# An antibody Fv against a bacterial iron-binding protein

Target, a bacterial iron-binding protein: MATKLTVLSNGSLRVEGTDFELVDAQGNTYGLGGRERISICRCGLSANKPYCDGSHKGHFEHDATAFDLPAPGTAPAKPTPPPATPDQPLG

Starting Fv, with heavy (HC) and light (LC) chains each numbered sequentially: VH: EVQLVQSGAEVKKPGESLKISCKGSGYTFTKYLISWVRQMPGKGLEWMGFINPYIGKTNYAPSFQGQVTISADKSISTAYLQWSSLKASDTAMYYCARSESVSDGSALDSWGQGTLVTVSS VL: DIQMTQSPSSLSASVGDRVTITCRASQSVDDLLAWYQQKPGKAPKLLIYAASSLQSGVPSRFSGSGSGTDFTLTISSLQPEDFATYYCQQDFKVPFTFGQGTKVEIK

This is the structural model for those sequences.
């Protein structure tokens, strides 16, 4: 079955289907325990990242009404963002 | 085996403080939200609030905001519910329960046995 | 707050009967609806989550359906151990409100 991704207002990114896999940056597959539905955290508060555990509820606001992106090549010249420093301590 | 074991029944007088506990075992305590649910004698279930035990963040139902404190000590896998000043209307059964941690919902998939709190003069 | 209204408040049925309990939300809760069984003197037990997903260890005679505002719990063939009170709960938006309960009595 085709995978459906749903962005929930004030909530998670829901992933439903049988033809997807979730991998880490090294390409290792998360075991889904036979689940056909998972939810990915968008709020940063989950105790079980990358999955949504409901911590967003009452604390995260987003109106997820769908919209169209402009056609490629219509954006102004973008500044190069600063490089991410994934292993630097923050505090 | 997932277990939530609650502290024993309490008999208290109005105005006294109380802290009851809920100890989780058989799973990674910090990966699941813990909710507290009240059941007044002969009545239905009322959701009181939850805590994310890893970061300590809470959310309360409006009717319980400012009436109780939910907390956790992740080093001993224990959540708490406490009152600074009990009222007779606090007489009820109190359950802790954990939420499923991989869906958008917060369905309560494991429950403690309950702590009966009786507040009377 | 989202109000959850169960119907009926109580029912009597015979072993083997098909039993249905409904739960109506005052506004859409998507499919984030759970069903619990509570026997006297015991903690509630999760039966169904996400409207229709059967919790591990729950007999297959229990099923759930619905989305949005109207939900149904069905027991396909009532057994003696199904005498209990049943609660729905929306877990879409805090506070996660319960229905008032439906008491199922064996005739």
């Amino acid at each position: 079955m085709a995978t459906k991704l749903t962005v929930l207002s004030n909530g998670s990114l829901r992933v439903e289907g049988t033809d997807f896999e979730l991998v880490d940056a090294q390409g290792n597959t998360y075991g889904l325990g036979g689940r056909e539905r998972i939810s990915i955290c968008r709020c940063g508060l989950s105790a079980n990242k990358p999955y949504c555990d409901g911590s967003h509820k009452g604390h995260f606001e987003h109106d997820a009404t769908a919209f169209d992106l402009p056609a490629p090549g219509t954006a102004p010249a973008k500044p190069t963002p600063p490089p991410a420093t994934p292993d630097q301590p923050l505090g | 085996e997932v277990q939530l074991v609650q502290s024993g029944a309490e008999v208290k007088k109005p105005g006294e403080s109380l802290k009851i506990s809920c100890k989780g075992s058989g799973y990674t305590f910090t990966k699941y939200l813990i909710s507290w649910v009240r059941q007044m004698p002969g009545k239905g279930l009322e959701w009181m609030g939850f805590i994310n035990p890893y970061i300590g963040k809470t959310n309360y139902a409006p009717s319980f905001q400012g009436q109780v404190t939910i907390s956790a000590d992740k080093s001993i896998s224990t959540a708490y519910l406490q009152w600074s000043s009990l009222k007779a209307s606090d007489t009820a059964m109190y359950y802790c329960a954990r939420s499923e941690s991989v869906s958008d919902g917060s369905a309560l998939d494991s429950w403690g046995q309950g702590t009966l709190v009786t507040v009377s003069s | 707050d989202i109000q959850m209204t169960q119907s009926p408040s109580s029912l009597s049925a015979s072993v083997g009967d098909r039993v249905t309990i409904t739960c109506r939300a005052s506004q859409s809760v998507d499919d984030l609806l759970a069903w619990y069984q509570q026997k006297p003197g015991k903690a509630p037990k999760l039966l169904i989550y996400a409207a229709s997903s059967l919790q591990s260890g729950v007999p297959s005679r229990f099923s759930g359906s619905g989305s949005g505002t109207d939900f149904t719990l069905t027991i396909s063939s009532l057994q003696p151990e199904d005498f209990a009170t049943y609660y729905c709960q929306q877990d879409f938006k805090v506070p996660f409100t319960f229905g008032q309960g439906t008491k199922v009595e064996i005739k």

Every structure and effect described here comes from prediction, and nothing was measured.

## CDR-H2 and CDR-H3

The first variant pairs HC p.Phe50Arg with HC p.Asn52Gln in CDR-H2. The starting Fv has no reliable pose, so the old residues have no assignable contacts. With both mutations in place, predicted binding is stronger, and this becomes the parent sequence. HC Arg50 hydrogen-bonds to the backbone of target Gly54 and Lys57. HC Gln52 bonds to target Ser55 and the Leu45 backbone, and rests against Ala47. Long polar side chains probably suit this loop's exposed backbone, though neither mutation is tested alone.

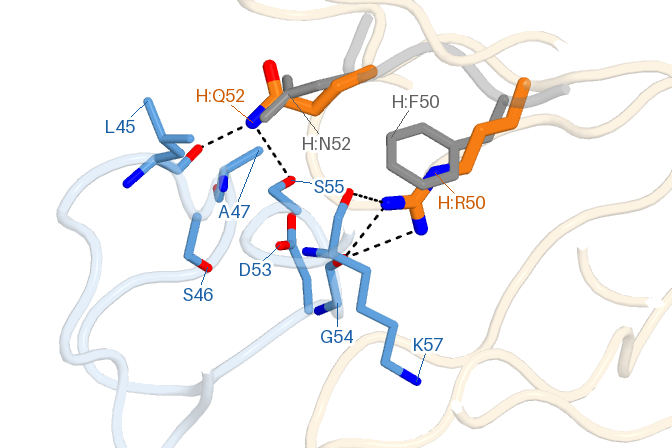
HC p.Phe50Arg and HC p.Asn52Gln near target Leu45, Gly54, Ser55 and Lys57, with old side chains gray, new ones orange and target residues blue. Dashes in these pictures mark polar contacts in a single prediction; only those that persist from model to model count as bonds in the text.

HC p.Val102Phe enlarges a CDR-H3 residue that packs against target Arg35 and Tyr51 and pairs backbones with Ser39. Its predicted effect on target engagement is negligible, so the parent sequence stays. Phenylalanine keeps those contacts, and it and HC Ser103 gain backbone bonds to target Cys52, apparently to little advantage.

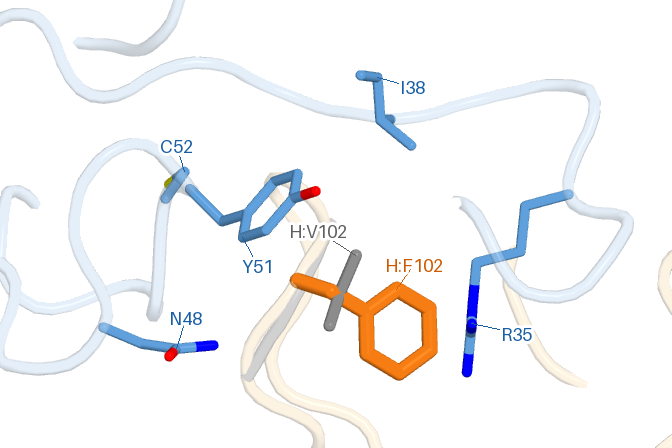
HC p.Val102Phe near target Arg35, Tyr51 and Cys52.

HC p.Lys57Leu replaces a lysine lying against target Leu45 and His59. Computed affinity increases, and the mutation is carried forward. Leucine keeps both contacts and adds target Ser55, while HC Tyr54 settles against Ala47. This patch likely prefers a compact hydrocarbon to a flexible, charged chain.

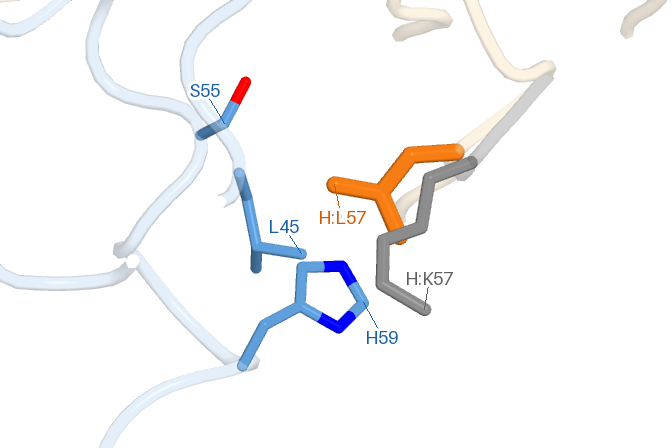
HC p.Lys57Leu near target Leu45, Ser55 and His59.

Next come HC p.Thr30Trp, p.Leu57Gln, p.Thr58Gln and p.Asp104Gln together. HC Thr30 grazes target Ala47, HC Leu57 covers the Leu45 patch, and the HC Thr58 backbone bonds to His59. HC Asp104 forms salt bridges with target Arg14 and Arg37, packs against Leu8 and Ser39, and bonds through its backbone to Ser39 and Lys57. In the model, this variant seems to bind far less strongly than the parent sequence and is dropped. No reliable pose remains. Losing both nonpolar packing and charge pairing is a plausible cause, but the blame cannot be divided.

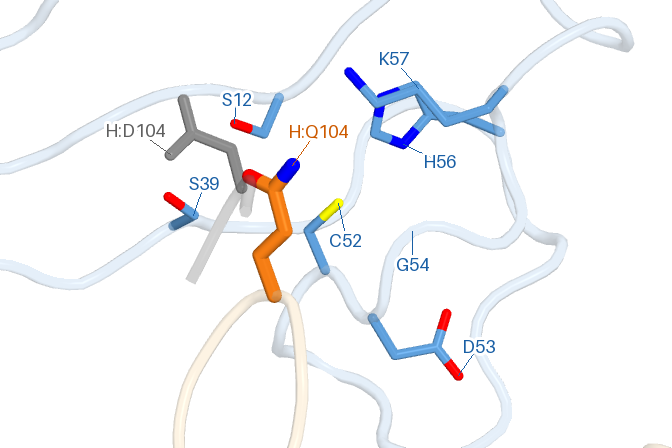
HC p.Asp104Gln near target Ser12, Ser39 and Lys57.

HC p.Leu57Tyr puts an aromatic ring where leucine meets target Leu45, Ser55 and His59. With tyrosine in place, predicted binding is weaker, so leucine stays. Tyrosine packs and hydrogen-bonds with target Ser55 and His59 but leaves Leu45. HC Thr58 also loses its bond to target His59, and HC Asn59 its bond to the Lys57 backbone. The ring may be too bulky, gaining hydrogen bonds at its neighbours' expense.

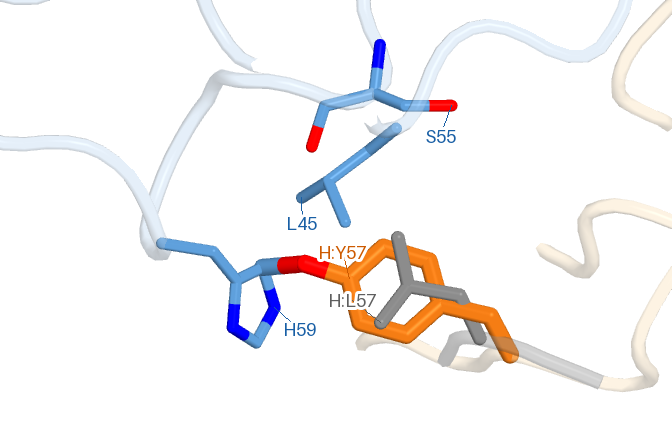
HC p.Leu57Tyr near target Leu45, Ser55 and His59.

## CDR-H3 and the target's strands

HC p.Asp104Gln, now alone, removes the charge paired with target Arg14 and Arg37. Predicted engagement is reduced, and the parent sequence stands. Glutamine bonds to target Ser12, packs against Cys52 and keeps the backbone bond to Lys57, but the salt bridges vanish. A neutral amide appears a poor substitute for a carboxylate beside arginines.

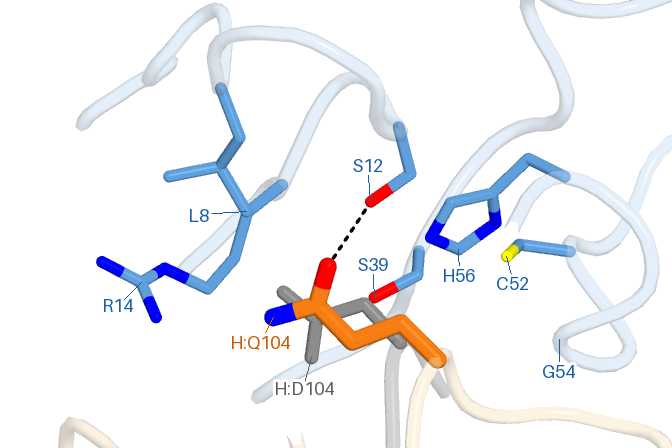
HC p.Asp104Gln near target Ser12, Arg14, Ser39 and Cys52.

HC p.Ser101His and HC p.Ser103Asn change a serine that hydrogen-bonds to target Asn48 and another that brushes Ser39 and Cys52 through Gly54. Computed affinity matches the parent sequence, and neither is kept. HC His101 retains the bonds to target Asn48 and adds packing, while HC Asn103 pairs backbones with Cys52. Backbone bonds need no particular side chain, which may explain the tolerance.

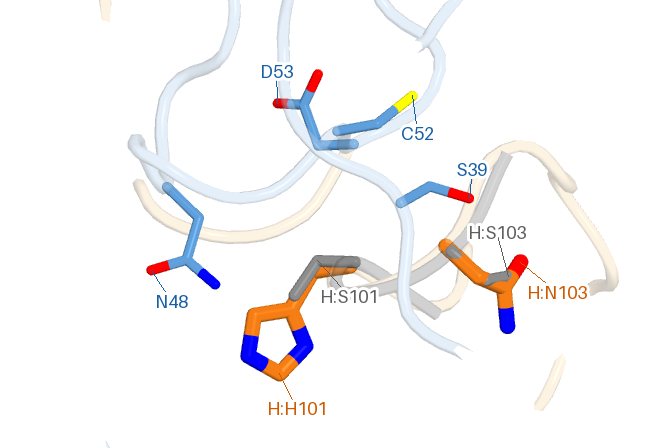
HC p.Ser101His and HC p.Ser103Asn near target Ser39, Asn48 and Cys52.

Another variant combines HC p.Lys31Asn, HC p.Leu57Ser, HC p.Val102Glu and LC p.Asp91Thr. The old residues respectively bond to target Asn48, cover the Leu45 patch, pack against Arg35 and Tyr51, and make a backbone bond to Lys57. This variant is predicted to bind far more weakly and is set aside. The model cannot place it with confidence. Making HC positions 57 and 102 polar may strip away useful packing, though no mutation is isolated.

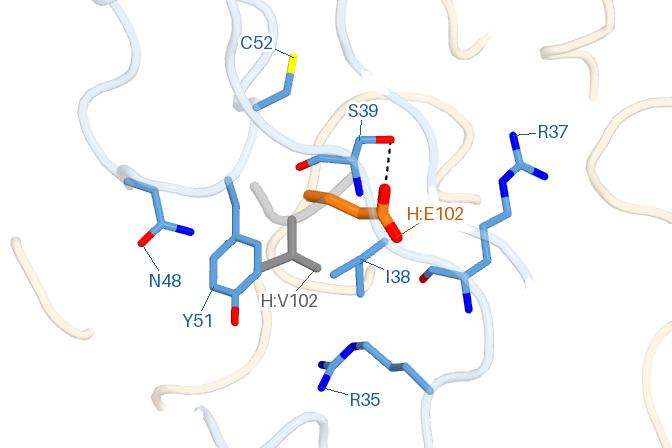
HC p.Val102Glu near target Arg35, Arg37 and Tyr51.

## CDR-H3 and the light chain

HC p.Gly105Asn comes with LC p.Leu32Phe. The glycine only skims target Gly54 and Lys57, and the leucine skims Arg14, Arg37 and Lys57. With the pair in place, predicted binding is stronger, giving a new parent sequence. LC Phe32 packs against target Leu8, while HC Asn105 hardly reaches Lys57. Elsewhere, HC Asn59 gains packing on target His59, HC Val102 shifts from Arg35 to Asn48, and the hydrogen bonds to Asn48 rearrange. The ring's nonpolar contact is a plausible contributor, but the pair shares the credit.

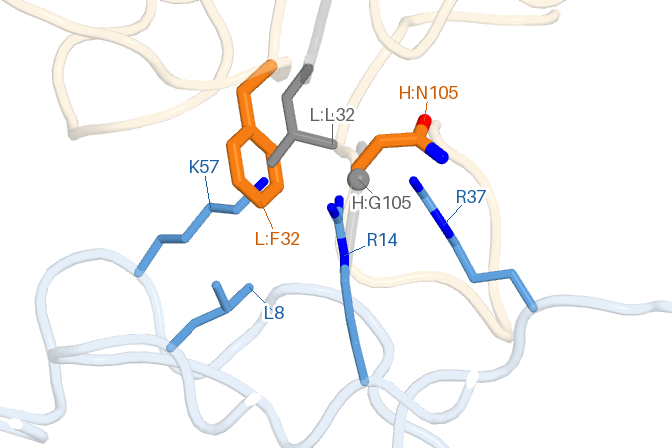
LC p.Leu32Phe and HC p.Gly105Asn near target Leu8, Arg14, Arg37 and Lys57.

HC p.Val102Phe returns, with valine now lying against target Asn48 and Tyr51. Predicted engagement improves, and phenylalanine is kept. The ring packs only against target Asn48, but HC Gln52 gains a bond to Asp53, HC Ser101 packs against Asp53, and the HC Asp104 backbone bonds to Ser39. The benefit may be indirect, through better seating of the loops. A mutation that is neutral in one background can evidently matter in another.

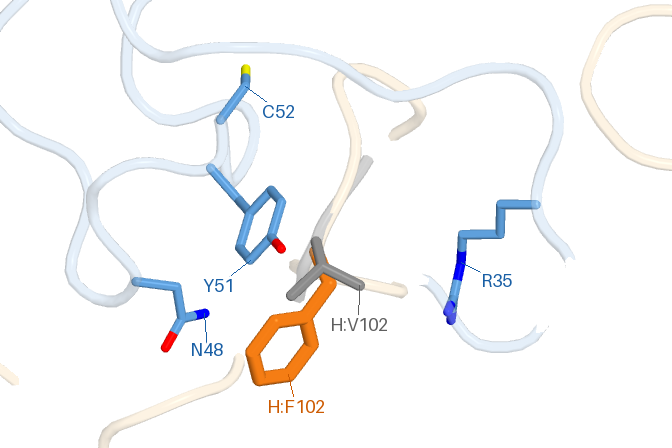
HC p.Val102Phe near target Asn48, Tyr51 and Cys52.

HC p.Gln52Ala and p.Ser103Asn are then combined with LC p.Asp91Glu and p.Phe96Ile. HC Gln52 bonds to target Leu45, Asp53 and Ser55, and HC Ser103 pairs backbones with Cys52. LC Asp91 and LC Phe96 hold target Lys57 by a salt bridge and packing, respectively. Computed affinity falls sharply, and the parent sequence remains. HC Asn103 keeps its backbone pairing, but HC Ala52 loses the hydrogen bonds, LC Glu91 the salt bridge and LC Ile96 the packing. These losses probably outweigh gains such as a salt bridge from LC Asp30 to target Arg14.

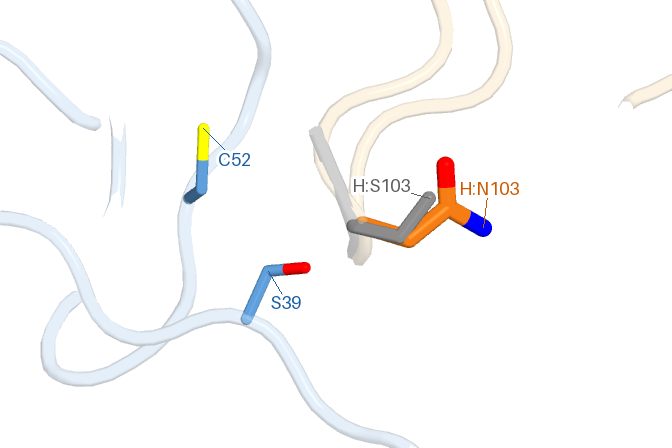
HC p.Ser103Asn near target Ser39 and Cys52.

LC p.Asp30Tyr alters a CDR-L1 residue with no lasting target contact. The modelled variant seems to bind about as strongly as the parent sequence and is not adopted. Tyrosine finds no partner either, which probably explains the indifference, although LC Asp91 loses its salt bridge to target Lys57.

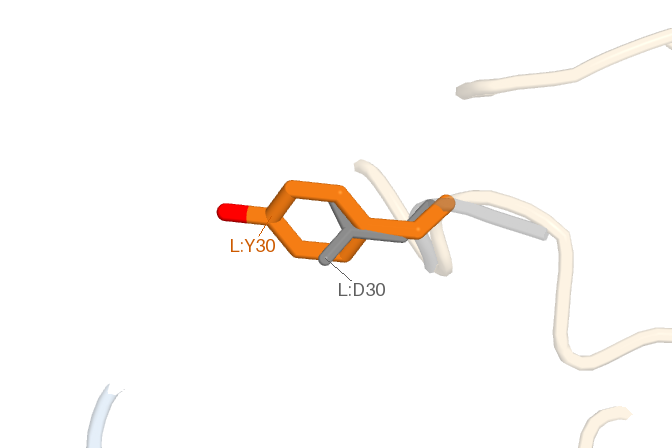
LC p.Asp30Tyr, with no target residue near enough to be drawn.

## Around the target's Lys57 and His59

HC p.Asn59Asp, p.Ser101Lys and p.Ser106Ala accompany LC p.Leu32Phe's replacement by asparagine, LC p.Phe32Asn. HC Asn59 bonds to target His59 and the Lys57 backbone, HC Ser101 contacts Asn48 and Asp53, HC Ser106 bonds to Lys57, and LC Phe32 packs against Leu8 and Arg14. With these in place, predicted binding is weaker, and none is kept. HC Lys101 still meets target Asn48 and Asp53, but HC Asp59 and HC Ala106 lose their bonds to Lys57, and LC Asn32 leaves Leu8 and Arg14. New contacts from HC Phe102 apparently cannot compensate.

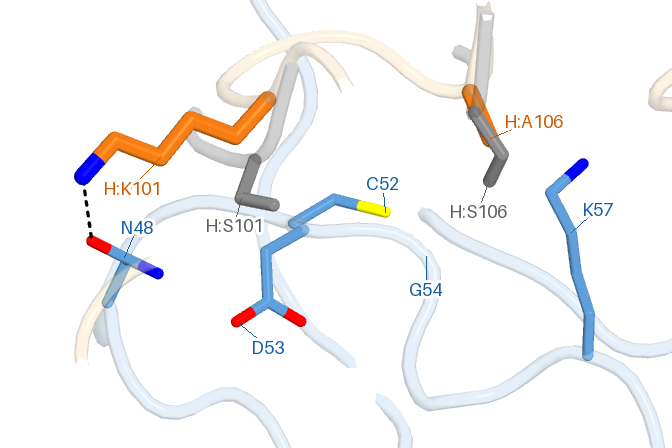
HC p.Ser101Lys and HC p.Ser106Ala near target Asn48, Asp53 and Lys57.

HC p.Ser106Asn and p.Ala107Pro come with LC p.Val29Ile and p.Phe92Tyr. HC Ser106 bonds to target Lys57, LC Phe92 grazes it, and the other two make no lasting contact. Predicted engagement improves, and all four enter the parent sequence. The new residues repeat the old contacts, which therefore do not explain the gain. Proline might stiffen CDR-H3, but that is conjecture.

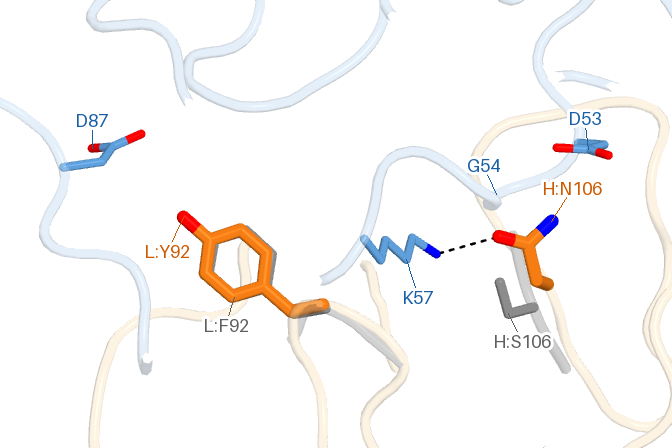
HC p.Ser106Asn and LC p.Phe92Tyr near target Asp53, Gly54 and Lys57, with the old binder laid onto the new pose.

HC p.Asn59Ser and LC p.Asp31His change the asparagine bridging target Lys57 and His59 and an aspartate salt-bridged to Arg14 and Arg37. Computed affinity decreases, so both are discarded. HC Ser59 keeps only a bond to target His59, and LC His31 offers only a hydrogen bond to Arg37. HC Arg50 also releases the target's Lys57 backbone, and packing on Arg14 is lost. Shorter reach and lost charge could each contribute.

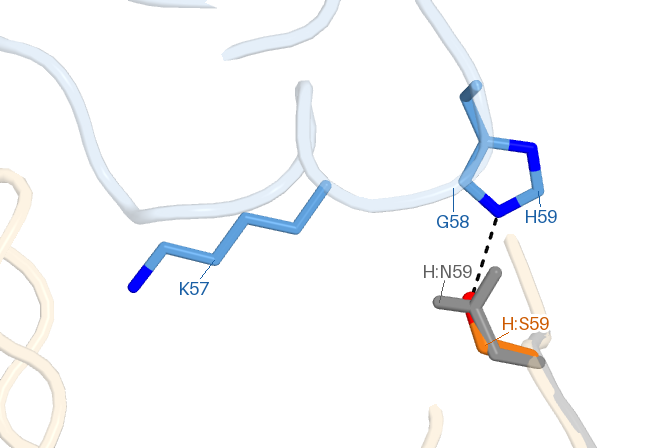
HC p.Asn59Ser near target Lys57, Gly58 and His59.

HC p.Tyr54Trp, p.Phe102Tyr and p.Asp104Ala are joined by LC p.Lys93Tyr. HC Tyr54 rests against target Ala47 and HC Phe102 against Asn48. HC Asp104 engages target Ser12, Arg14, Ser39 and Lys57, while LC Lys93 has no lasting partner. This variant is predicted to bind far less strongly and is dropped. HC Trp54 adds packing on target Ser46, HC Tyr102 a bond to Asn48, and LC Tyr93 packing on Gly58. HC Ala104, however, retains only its backbone bond to target Lys57. The missing carboxylate is the likeliest cause, given the earlier result with glutamine alone.

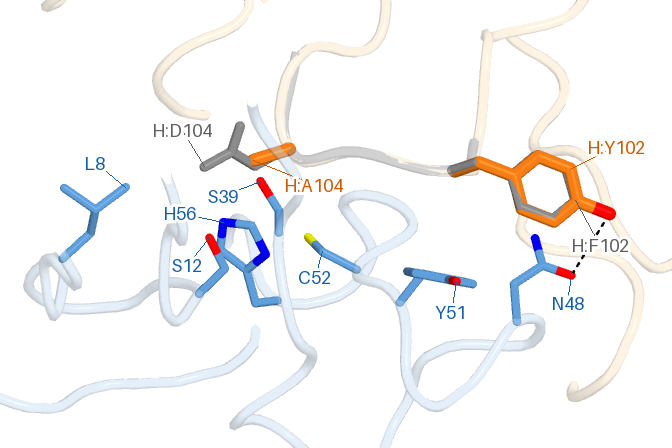
HC p.Asp104Ala and HC p.Phe102Tyr near target Ser12, Ser39 and Asn48.

## The whole interface

The best design carries HC p.Phe50Arg, p.Asn52Gln, p.Lys57Leu, p.Val102Phe, p.Gly105Asn, p.Ser106Asn and p.Ala107Pro, with LC p.Val29Ile, p.Leu32Phe and p.Phe92Tyr. It has a confident pose and far stronger predicted binding than the start.

Its sequence: VH: EVQLVQSGAEVKKPGESLKISCKGSGYTFTKYLISWVRQMPGKGLEWMGRIQPYIGLTNYAPSFQGQVTISADKSISTAYLQWSSLKASDTAMYYCARSESFSDNNPLDSWGQGTLVTVSS VL: DIQMTQSPSSLSASVGDRVTITCRASQSIDDFLAWYQQKPGKAPKLLIYAASSLQSGVPSRFSGSGSGTDFTLTISSLQPEDFATYYCQQDYKVPFTFGQGTKVEIK

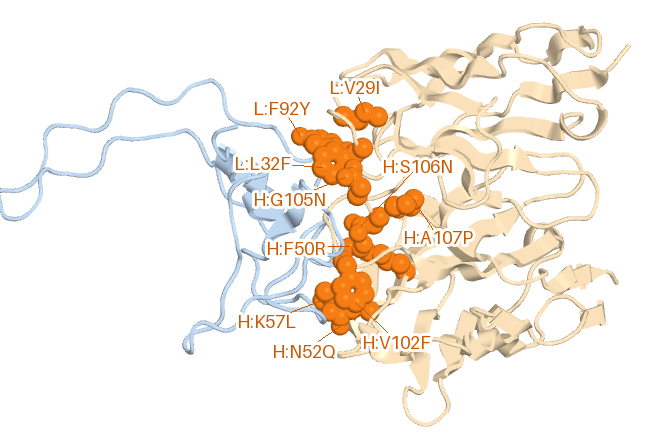
The final complex, with the target pale blue, the binder pale orange and side chains that differ from the start as orange spheres.

The predictions favor acidic residues facing the target's Arg14 and Arg37, namely HC Asp104 and, on less direct evidence, LC Asp31. They favor leucine at HC 57 against target Leu45 and His59, and phenylalanine at HC 102 against Asn48, though the latter depends on background. Support for the other positions comes from combined mutations. LC Phe32 covers target Leu8 and Arg14, while polar HC Arg50, Gln52 and Asn59 reach the loop from Leu45 to His59. Target Lys57 is held by a hydrogen bond from HC Asn106, a salt bridge from LC Asp91 and packing from LC Phe96.

The predictions argue against neutralizing HC 104, placing charged or bulky polar residues at HC 57, and trimming side chains that bond to the target's loop. Extra contacts at the rim do not appear to repay those losses.